The target was a YCII-related domain-containing protein from the Terrabacteria group.

Target sequence: MAYFVLKFVPHRPDFPADLSDAESSVMNEHFAYWQKRLKDGVAVVYGPVGDPAGVWGLAVVEVGAHADALALRDGDPVVAGGLGVTEVYPMLNALVR

Starting nanobody, numbered sequentially along the chain: QVQLVESGGGLVQAGGSLRLSCAASGSIDDLVSMGWYRQAPGKQRELVAAIRVGDRLKYADSVKGRFTLSRDNAKNTVYLQMNSLKPEDTAVYYCNVVLLGVYWGQGTQVTVSS

Predicted complex (target, then binder):
């Protein structure tokens, strides 16, 4: 098993302020998507990061291969819905509980 | 689920003032954004004012200098002080909270008569 960082970077720096109705719907699907991955043990941690330059989303996942992490990226409603892009990085080492 | 309790809407004459309140029923320690949107008849819902992580404020250009957003941290409540109201401010005002979910209030009507 390997660990990967998924960093969702919204297209605008004031996100999630000023959401359209469509964006609000996608955001709720996005939260449900990761809550399920937490329950299934795929996600180790998930949440918004309070970066002064603008909020971004963090997920750390435990999966068998890099391709599995890319599939999690592509399945994320905020990626499919075009609200931003998700960067995927392998963790070189991980210490976990 | 977060429940939002809105108050403070009503009818006011042009040049008058109103104060809107939005209190969250659950913890908002992980608040990403809280604030107000409005929707006038036949228009899309638009942002009025929001407070984000680090007490960073954003106002719509049309309300800058007239509206003031503030937060009472002890009460998990956000206030919108609306001064120098214009008929163009007439709309349903919606409280919005973003946490690990996007939550909306039921809306409160603000009507500004000329």
């Amino acid at each position: 098993m390997a660990y990967f960082v998924l960093k969702f970077v919204p297209h605008r720096p004031d996100f999630p302020a000023d959401l359209s109705d469509a964006e609000s719907s996608v955001m709720n699907e996005h939260f449900a998507y990761w809550q399920k991955r937490l329950k299934d043990g795929v996600a180790v941690v998930y949440g918004p990061v309070g970066d002064p330059a603008g909020v971004w989303g963090l997920a750390v996942v435990e999966v068998g291969a890099h391709a599995d992490a890319l599939a999690l990226r592509d399945g994320d409603p905020v990626v499919a819905g075009g609200l931003g892009v998700t960067e995927v990085y392998p963790m070189l080492n991980a210490l976990v509980r | 689920q977060v429940q939002l309790v809105e108050s403070g809407g009503g009818l006011v004459q042009a040049g008058g003032s109103l104060r809107l309140s939005c209190a969250a029923s659950g913890s908002i320690d992980d608040l990403v954004s809280m604030g107000w949107y409005r929707q006038a008849p036949g228009k899309q819902r638009e942002l009025v004012a929001a407070i984000r992580v680090g007490d960073r404020l954003k106002y719509a250009d049309s309300v800058k200098g007239r509206f003031t957003l503030s937060r009472d941290n002890a009460k998990n409540t956000v206030y919108l002080q609306m001064n120098s109201l214009k008929p163009e401010d007439t709309a349903v005002y919606y409280c919005n909270v973003v946490l690990l979910g996007v939550y909306w209030g039921q809306g409160t009507q603000v009507t500004v008569s000329s």

All structures here were modeled, so every effect on binding is a prediction rather than a measurement.

The first candidate made two swaps in the binder, R56E and L100Y. In CDR2, Arg56 had hydrogen-bonded to the backbone of the target's Pro52, while Leu100 in CDR3 had rested against the target's Phe31 and Tyr46. The calculation disfavored the pair, and the starting design remained the running best. Glu56 found no lasting partner, Tyr100 only grazed the target's Phe31 and Gln35, and the binder's Lys58 stopped packing against the target's Asp14. Both positions lost contacts, so either swap could have been responsible.

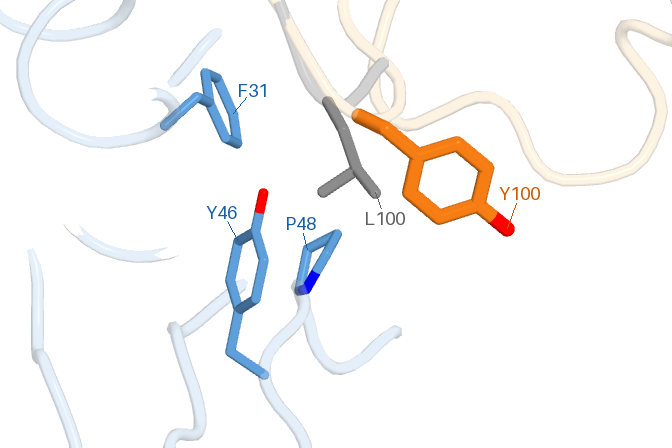
L100Y near the target's Phe31, Tyr46 and Pro48, with the old side chain in gray, the new one in orange and target residues in blue. In every panel, a dashed line is a polar contact in that particular model; only those that persist from model to model count as bonds in the text.

Next came V32S, in CDR1, where the valine had touched the target's Pro16, Pro48 and Val55. The calculation was about indifferent, and the swap was not kept. The smaller, polar serine retained only the contact with Pro16, which suggested that the valine's other contacts contributed little on balance.

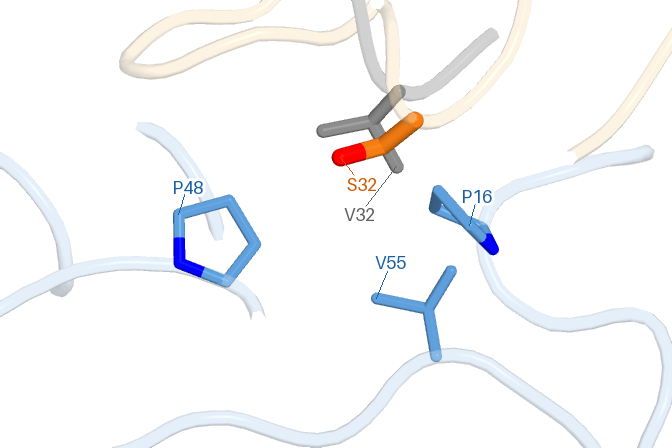
V32S beside the target's Pro16, Pro48 and Val55.

V102I lengthened a CDR3 side chain by one carbon. Val102 had nestled against the target's Leu19, Met27 and Asn28, and its backbone had hydrogen-bonded to Asn28. This candidate was disfavored relative to the running best. Isoleucine instead met the target's Ser24, Met27 and Phe31, the hydrogen bond disappeared, and the binder's Leu100 lost its packing with Phe31. The extra bulk probably shifted the loop, a risk even with a chemically conservative swap.

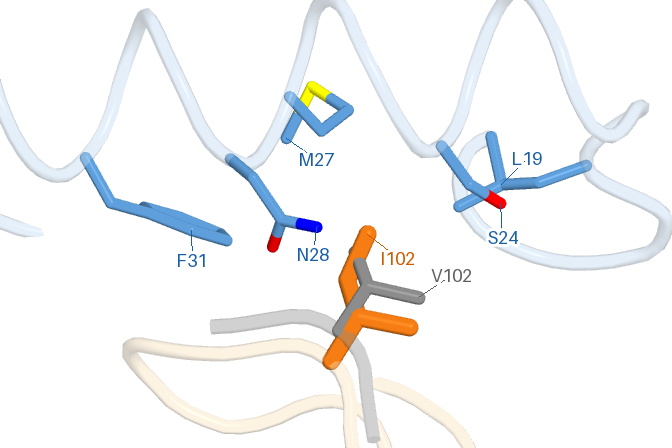
V102I among the target's Leu19, Ser24, Met27, Asn28 and Phe31.

L99V shortened a CDR3 leucine that had only brushed the target's Phe31. It was neither favored nor disfavored, so Leu99 stayed. Valine made the same glancing contact, as might be expected of a position that did little at the interface.

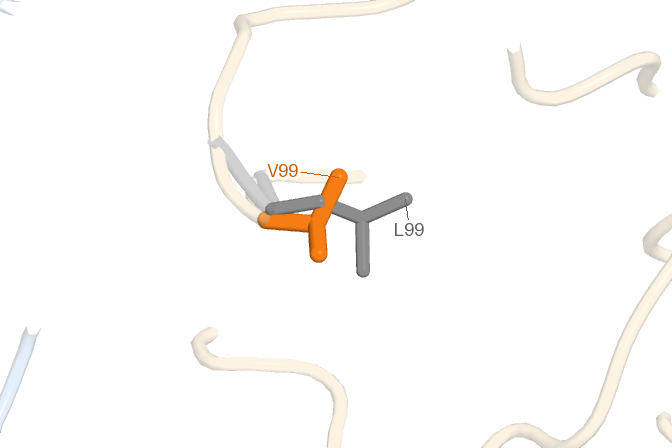
L99V, with no target residue near enough to be drawn.

G101L added a side chain in CDR3 where glycine had made faint contact with the target's Asn28 and Phe31. The calculation strongly disfavored it. The binder could no longer be placed reliably on the target, leaving no new contacts to interpret. One plausible reading was that the loop ran too close to the target's helix to accommodate something as large as leucine.

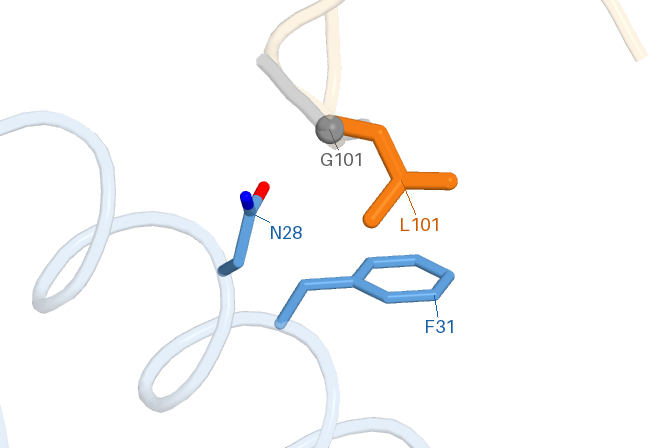
G101L next to the target's Asn28 and Phe31.

R52Y and R56F together replaced two CDR2 arginines with aromatic residues. Arg52 had lain against the target's Asp14 and Ala17, and Arg56 had hydrogen-bonded to the backbone of the target's Pro52. This combination was heavily disfavored, and no trustworthy arrangement of the complex emerged. Rigid rings may have fitted poorly, or the lost positive charge may have mattered near the target's aspartates, but the two swaps could not be judged separately.

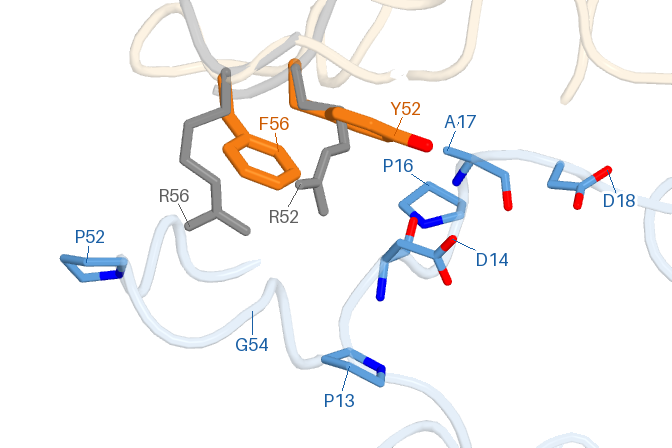
R52Y and R56F laid onto the earlier design's pose, near target residues including Asp14, Ala17, Asp18 and Pro52.

R52L changed only the arginine that had lain against the target's Asp14 and Ala17. The calculation favored this candidate, which became the running best. Leucine touched the same residues, so the contacts alone did not explain the gain. Perhaps the site mainly used the hydrocarbon part of arginine, and leucine supplied similar packing without the cost of partly burying a charge.

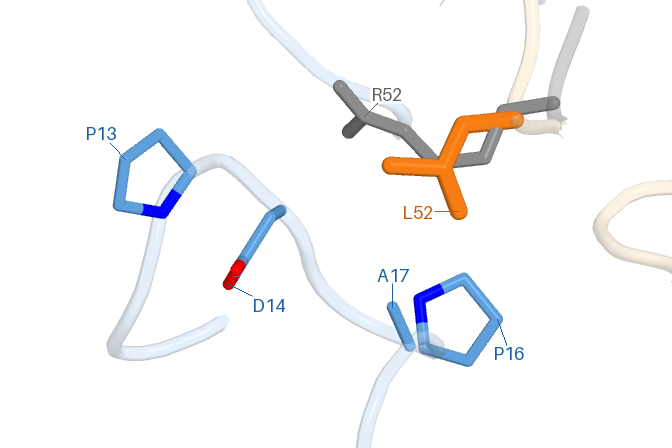
R52L beside the target's Pro13, Asp14, Pro16 and Ala17.

With Leu52 carried forward, S33T added a methyl group to a CDR1 serine that had sat against the target's Pro16. The swap was disfavored. Threonine still touched Pro16, and the contacts offered no clear cause, although a side chain branched at its beta carbon may have been awkward there.

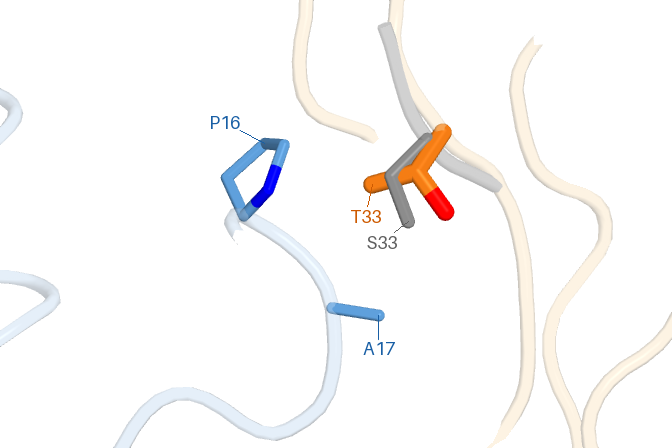
S33T near the target's Pro16 and Ala17.

Another candidate combined S33T with G101L, altering both the serine against the target's Pro16 and the glycine that skimmed the target's Asn28 and Phe31. It was disfavored by a wide margin and gave no dependable model of the complex. G101L alone had done the same to the starting design, making the leucine the likelier main cause.

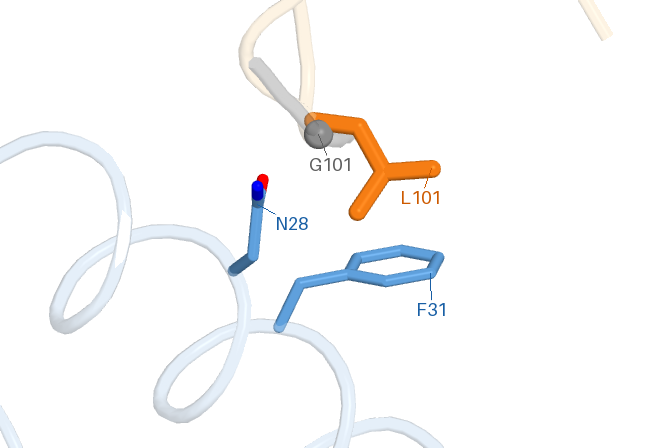
The G101L swap of this pair, with the target's Asn28 and Phe31.

L100S put a small polar residue in place of the CDR3 leucine, which in the running best leaned on the target's Phe31. The calculation disfavored the change. Serine scarcely reached the target's Phe31 and Gln35, and the binder's Val102 lost contact with the target's Ser24. The likely cost was the loss of hydrophobic cover over the aromatic ring.

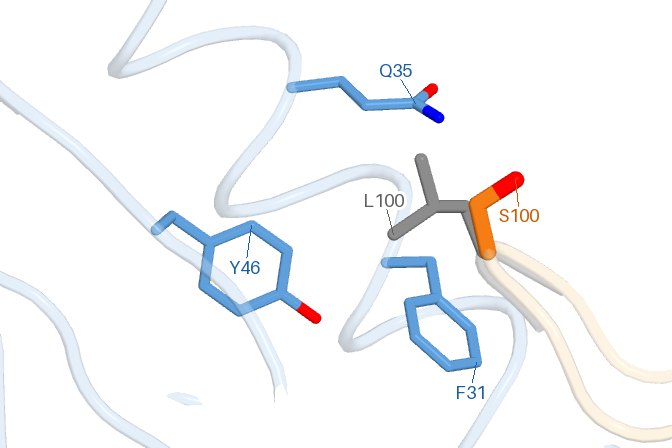
L100S near the target's Phe31, Gln35 and Tyr46.

V102A trimmed the valine that had contacted the target's Leu19, Ser24, Met27 and Asn28. This candidate was disfavored too. Alanine kept the backbone hydrogen bond to Asn28 but packed only against Ser24. Elsewhere, the binder's Trp104 gained a hydrogen bond to that serine, and its Lys58 lost packing with the target's Asp14. Since both alanine and isoleucine had fallen short, this site appeared to suit a side chain of valine's size.

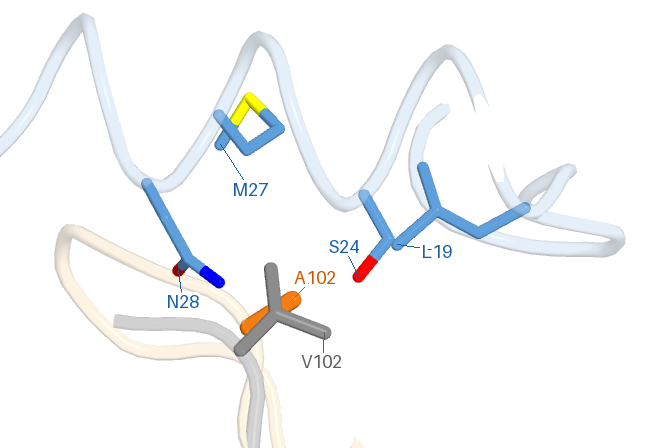
V102A among the target's Leu19, Ser24, Met27 and Asn28.

G101Y and V102I enlarged neighboring CDR3 residues. The glycine had lightly touched the target's Asn28 and Phe31, and the valine had fitted against the target's Leu19, Ser24, Met27 and Asn28. The calculation strongly disfavored the pair, and the binder's position on the target became uncertain. V102I alone had been less damaging earlier, so crowding by tyrosine, like that suspected for leucine at position 101, probably added to the harm.

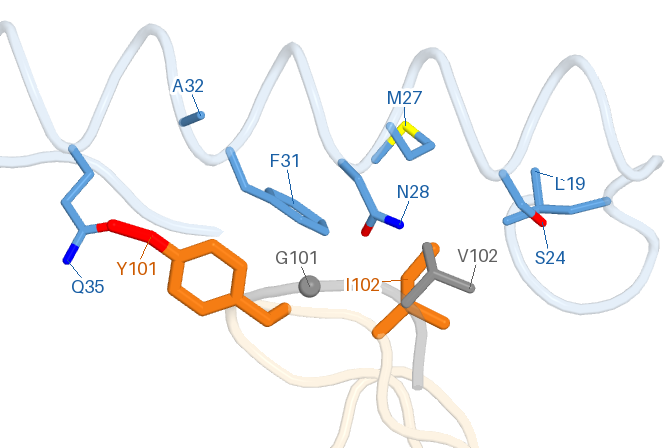
G101Y and V102I with target residues including Leu19, Met27, Asn28, Phe31 and Gln35.

D30N removed a negative charge from a CDR1 position that had no persistent contact with the target. The swap was favored and joined Leu52 in the running best. Asparagine made no persistent contact either, so direct interactions did not account for the result. An effect on loop shape or longer-range electrostatics was possible, but remained a guess.

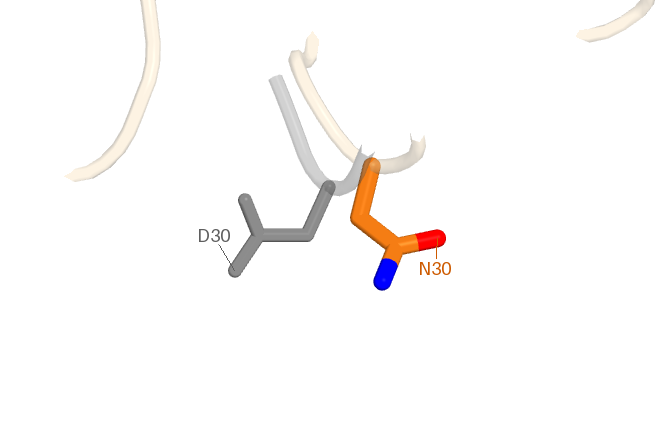
D30N, with no target residue within drawing distance.

L52F and L100I were then tried together. The binder's Leu52 had touched the target's Asp14 and Ala17, and its Leu100 had covered the target's Phe31 and Tyr46. The calculation disfavored this candidate. Phe52 kept the same partners, whereas Ile100 held on to Tyr46 but traded Phe31 for the target's Pro48. The binder's Lys58 lost packing with Asp14 and gained a salt bridge to the target's Asp18, while coming near the like charge of the target's Arg12. The binder's Val102 also lost the target's Ser24. Uncovering Phe31 or introducing repulsion might have hurt, but neither swap was tested alone.

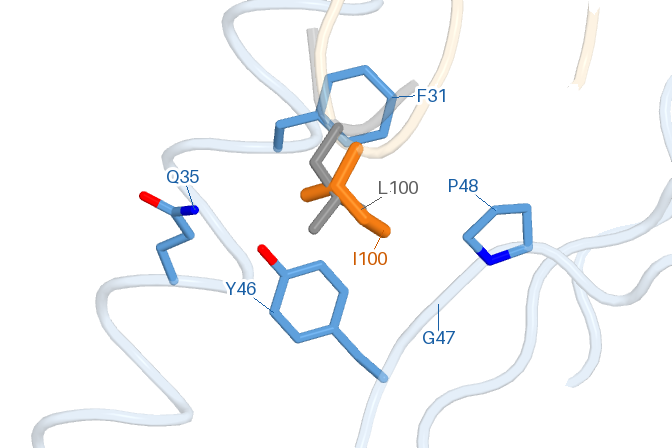
The L100I swap, near the target's Phe31, Gln35, Tyr46, Gly47 and Pro48.

L31A and G101A introduced two alanines. The binder's Leu31, in CDR1, had made no stable contact with the target, and its Gly101 had just grazed the target's Asn28 and Phe31. This pair was favored by the calculation, and both swaps entered the running best. Ala31 still had no stable partner, but Ala101 now packed against Phe31. The binder's Trp104 gained a hydrogen bond to the target's Ser24, its Val102 lost packing with Ser24 and Asn28, and its Arg56 lost a hydrogen bond to the backbone of the target's Pro13. A methyl group plausibly filled a gap too small for leucine or tyrosine, although the gain could not be assigned to G101A alone.

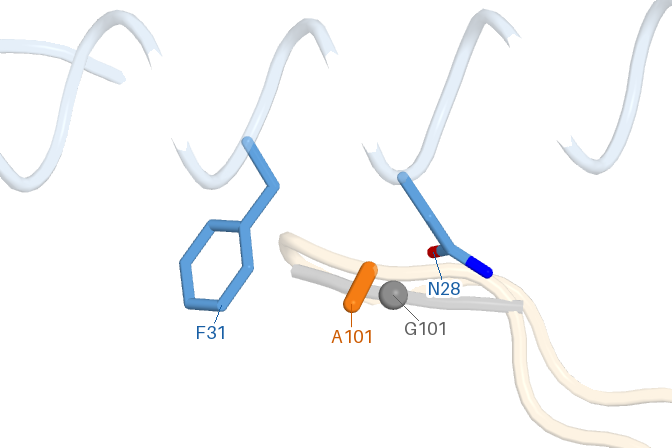
The G101A swap, beside the target's Asn28 and Phe31.

S33V and V102F followed. The serine had rested on the target's Pro16, and the valine had touched the target's Leu19 and Met27 while hydrogen-bonding through its backbone to Asn28. The candidate was disfavored. Val33 added the target's Ala17 and Phe102 added the target's Phe31, but the bond to Asn28 was gone. The binder's framework residue Tyr37 also lost its hold on the target's Asp18 and Leu19, bonding to the backbone of Ala17 instead. Further gains, between the binder's Arg56 and the target's Pro13 and between the binder's Leu100 and the target's Pro48, apparently did not compensate. The larger side chains may have displaced well-placed hydrogen bonds.

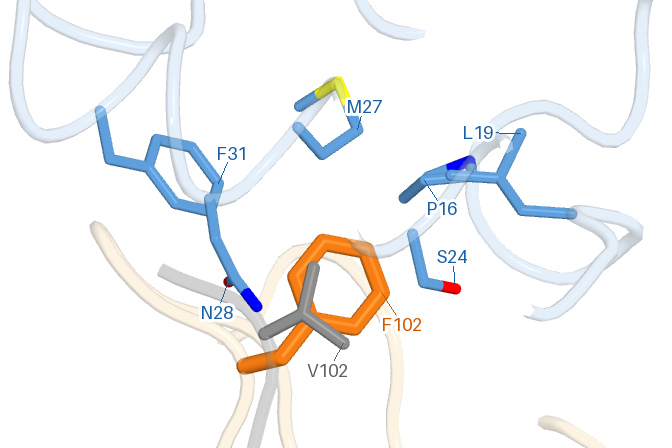
The V102F swap, among the target's Pro16, Leu19, Ser24, Met27, Asn28 and Phe31.

L100S was tried again, now beside Ala101 and with the leucine lying against both Phe31 and Tyr46 of the target. Once more the calculation disfavored it. Serine made only marginal contact with the target's Phe31 and Gln35, and the binder's Ala101 lost its packing with Phe31. The binder's Val98 and Val102 picked up the target's Phe31 and Asn28, respectively, but these contacts seemed a poor substitute for those of the leucine.

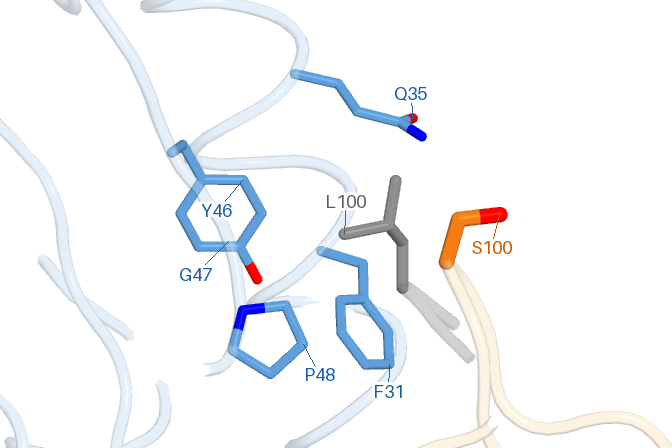
L100S with the target's Phe31, Gln35, Tyr46, Gly47 and Pro48.

V53A and L100E altered a CDR2 valine that had touched the target's Gly50 and the leucine that had covered the target's Phe31 and Tyr46. The pair was disfavored, leaving the running best unchanged. Ala53 still met Gly50, while Glu100 gave up the aromatic packing and formed a backbone hydrogen bond to the target's Gln35. The binder's Val98, Ala101 and Val102 changed contacts as in the preceding candidate, and its Trp104 lost the hydrogen bond to the target's Ser24. A charged residue probably suited the aromatic patch poorly, though V53A may have contributed.

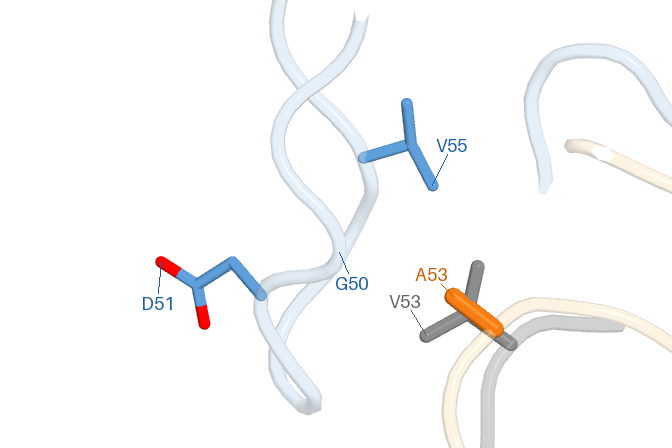
The V53A swap, near the target's Gly50, Asp51 and Val55.

The best design overall carried D30N, L31A, R52L and G101A. The calculation strongly favored it over the start, and its interface was predicted with confidence.

Final sequence: QVQLVESGGGLVQAGGSLRLSCAASGSIDNAVSMGWYRQAPGKQRELVAAILVGDRLKYADSVKGRFTLSRDNAKNTVYLQMNSLKPEDTAVYYCNVVLLAVYWGQGTQVTVSS

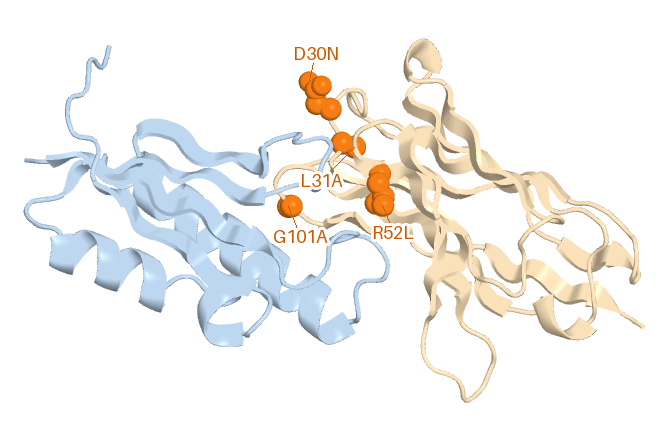
The whole final complex, with the target in pale blue, the binder in pale orange and the side chains that differ from the start as orange spheres.

Against this target, the predictions favored a hydrophobic CDR3 with closely matched side-chain sizes. The binder's Leu100 covered the target's Phe31 and Tyr46, and every candidate that replaced it was disfavored. Position 101 accepted a small residue, with alanine reaching Phe31. Valine was preferred at 102, where it met the target's Leu19 and Met27 and kept a backbone hydrogen bond to Asn28.

Around the target's Pro16, the favored design placed Val32, Ser33 and Val98, with serine tolerated at 32. Leucine was preferred to arginine at binder position 52, against the target's Asp14 and Ala17. Polar contacts completed the modeled interface: the binder's Arg56 and Lys58 formed salt bridges with Asp14, its Arg45 paired with the target's Asp21, its Tyr37 hydrogen-bonded to the target's backbone at Asp18 and Leu19, and its Trp104 bonded to the target's Ser24. The framework residues among these were never swapped, so their importance was only inferred. The binder's Asn30 and Ala31 came with favored candidates, for reasons the contacts did not reveal.

The predictions argued against bulky residues at binder position 101 above all, and also against polar or charged residues at 100, larger or smaller ones at 102, threonine at 33, and aromatic rings at 52 and 56 together.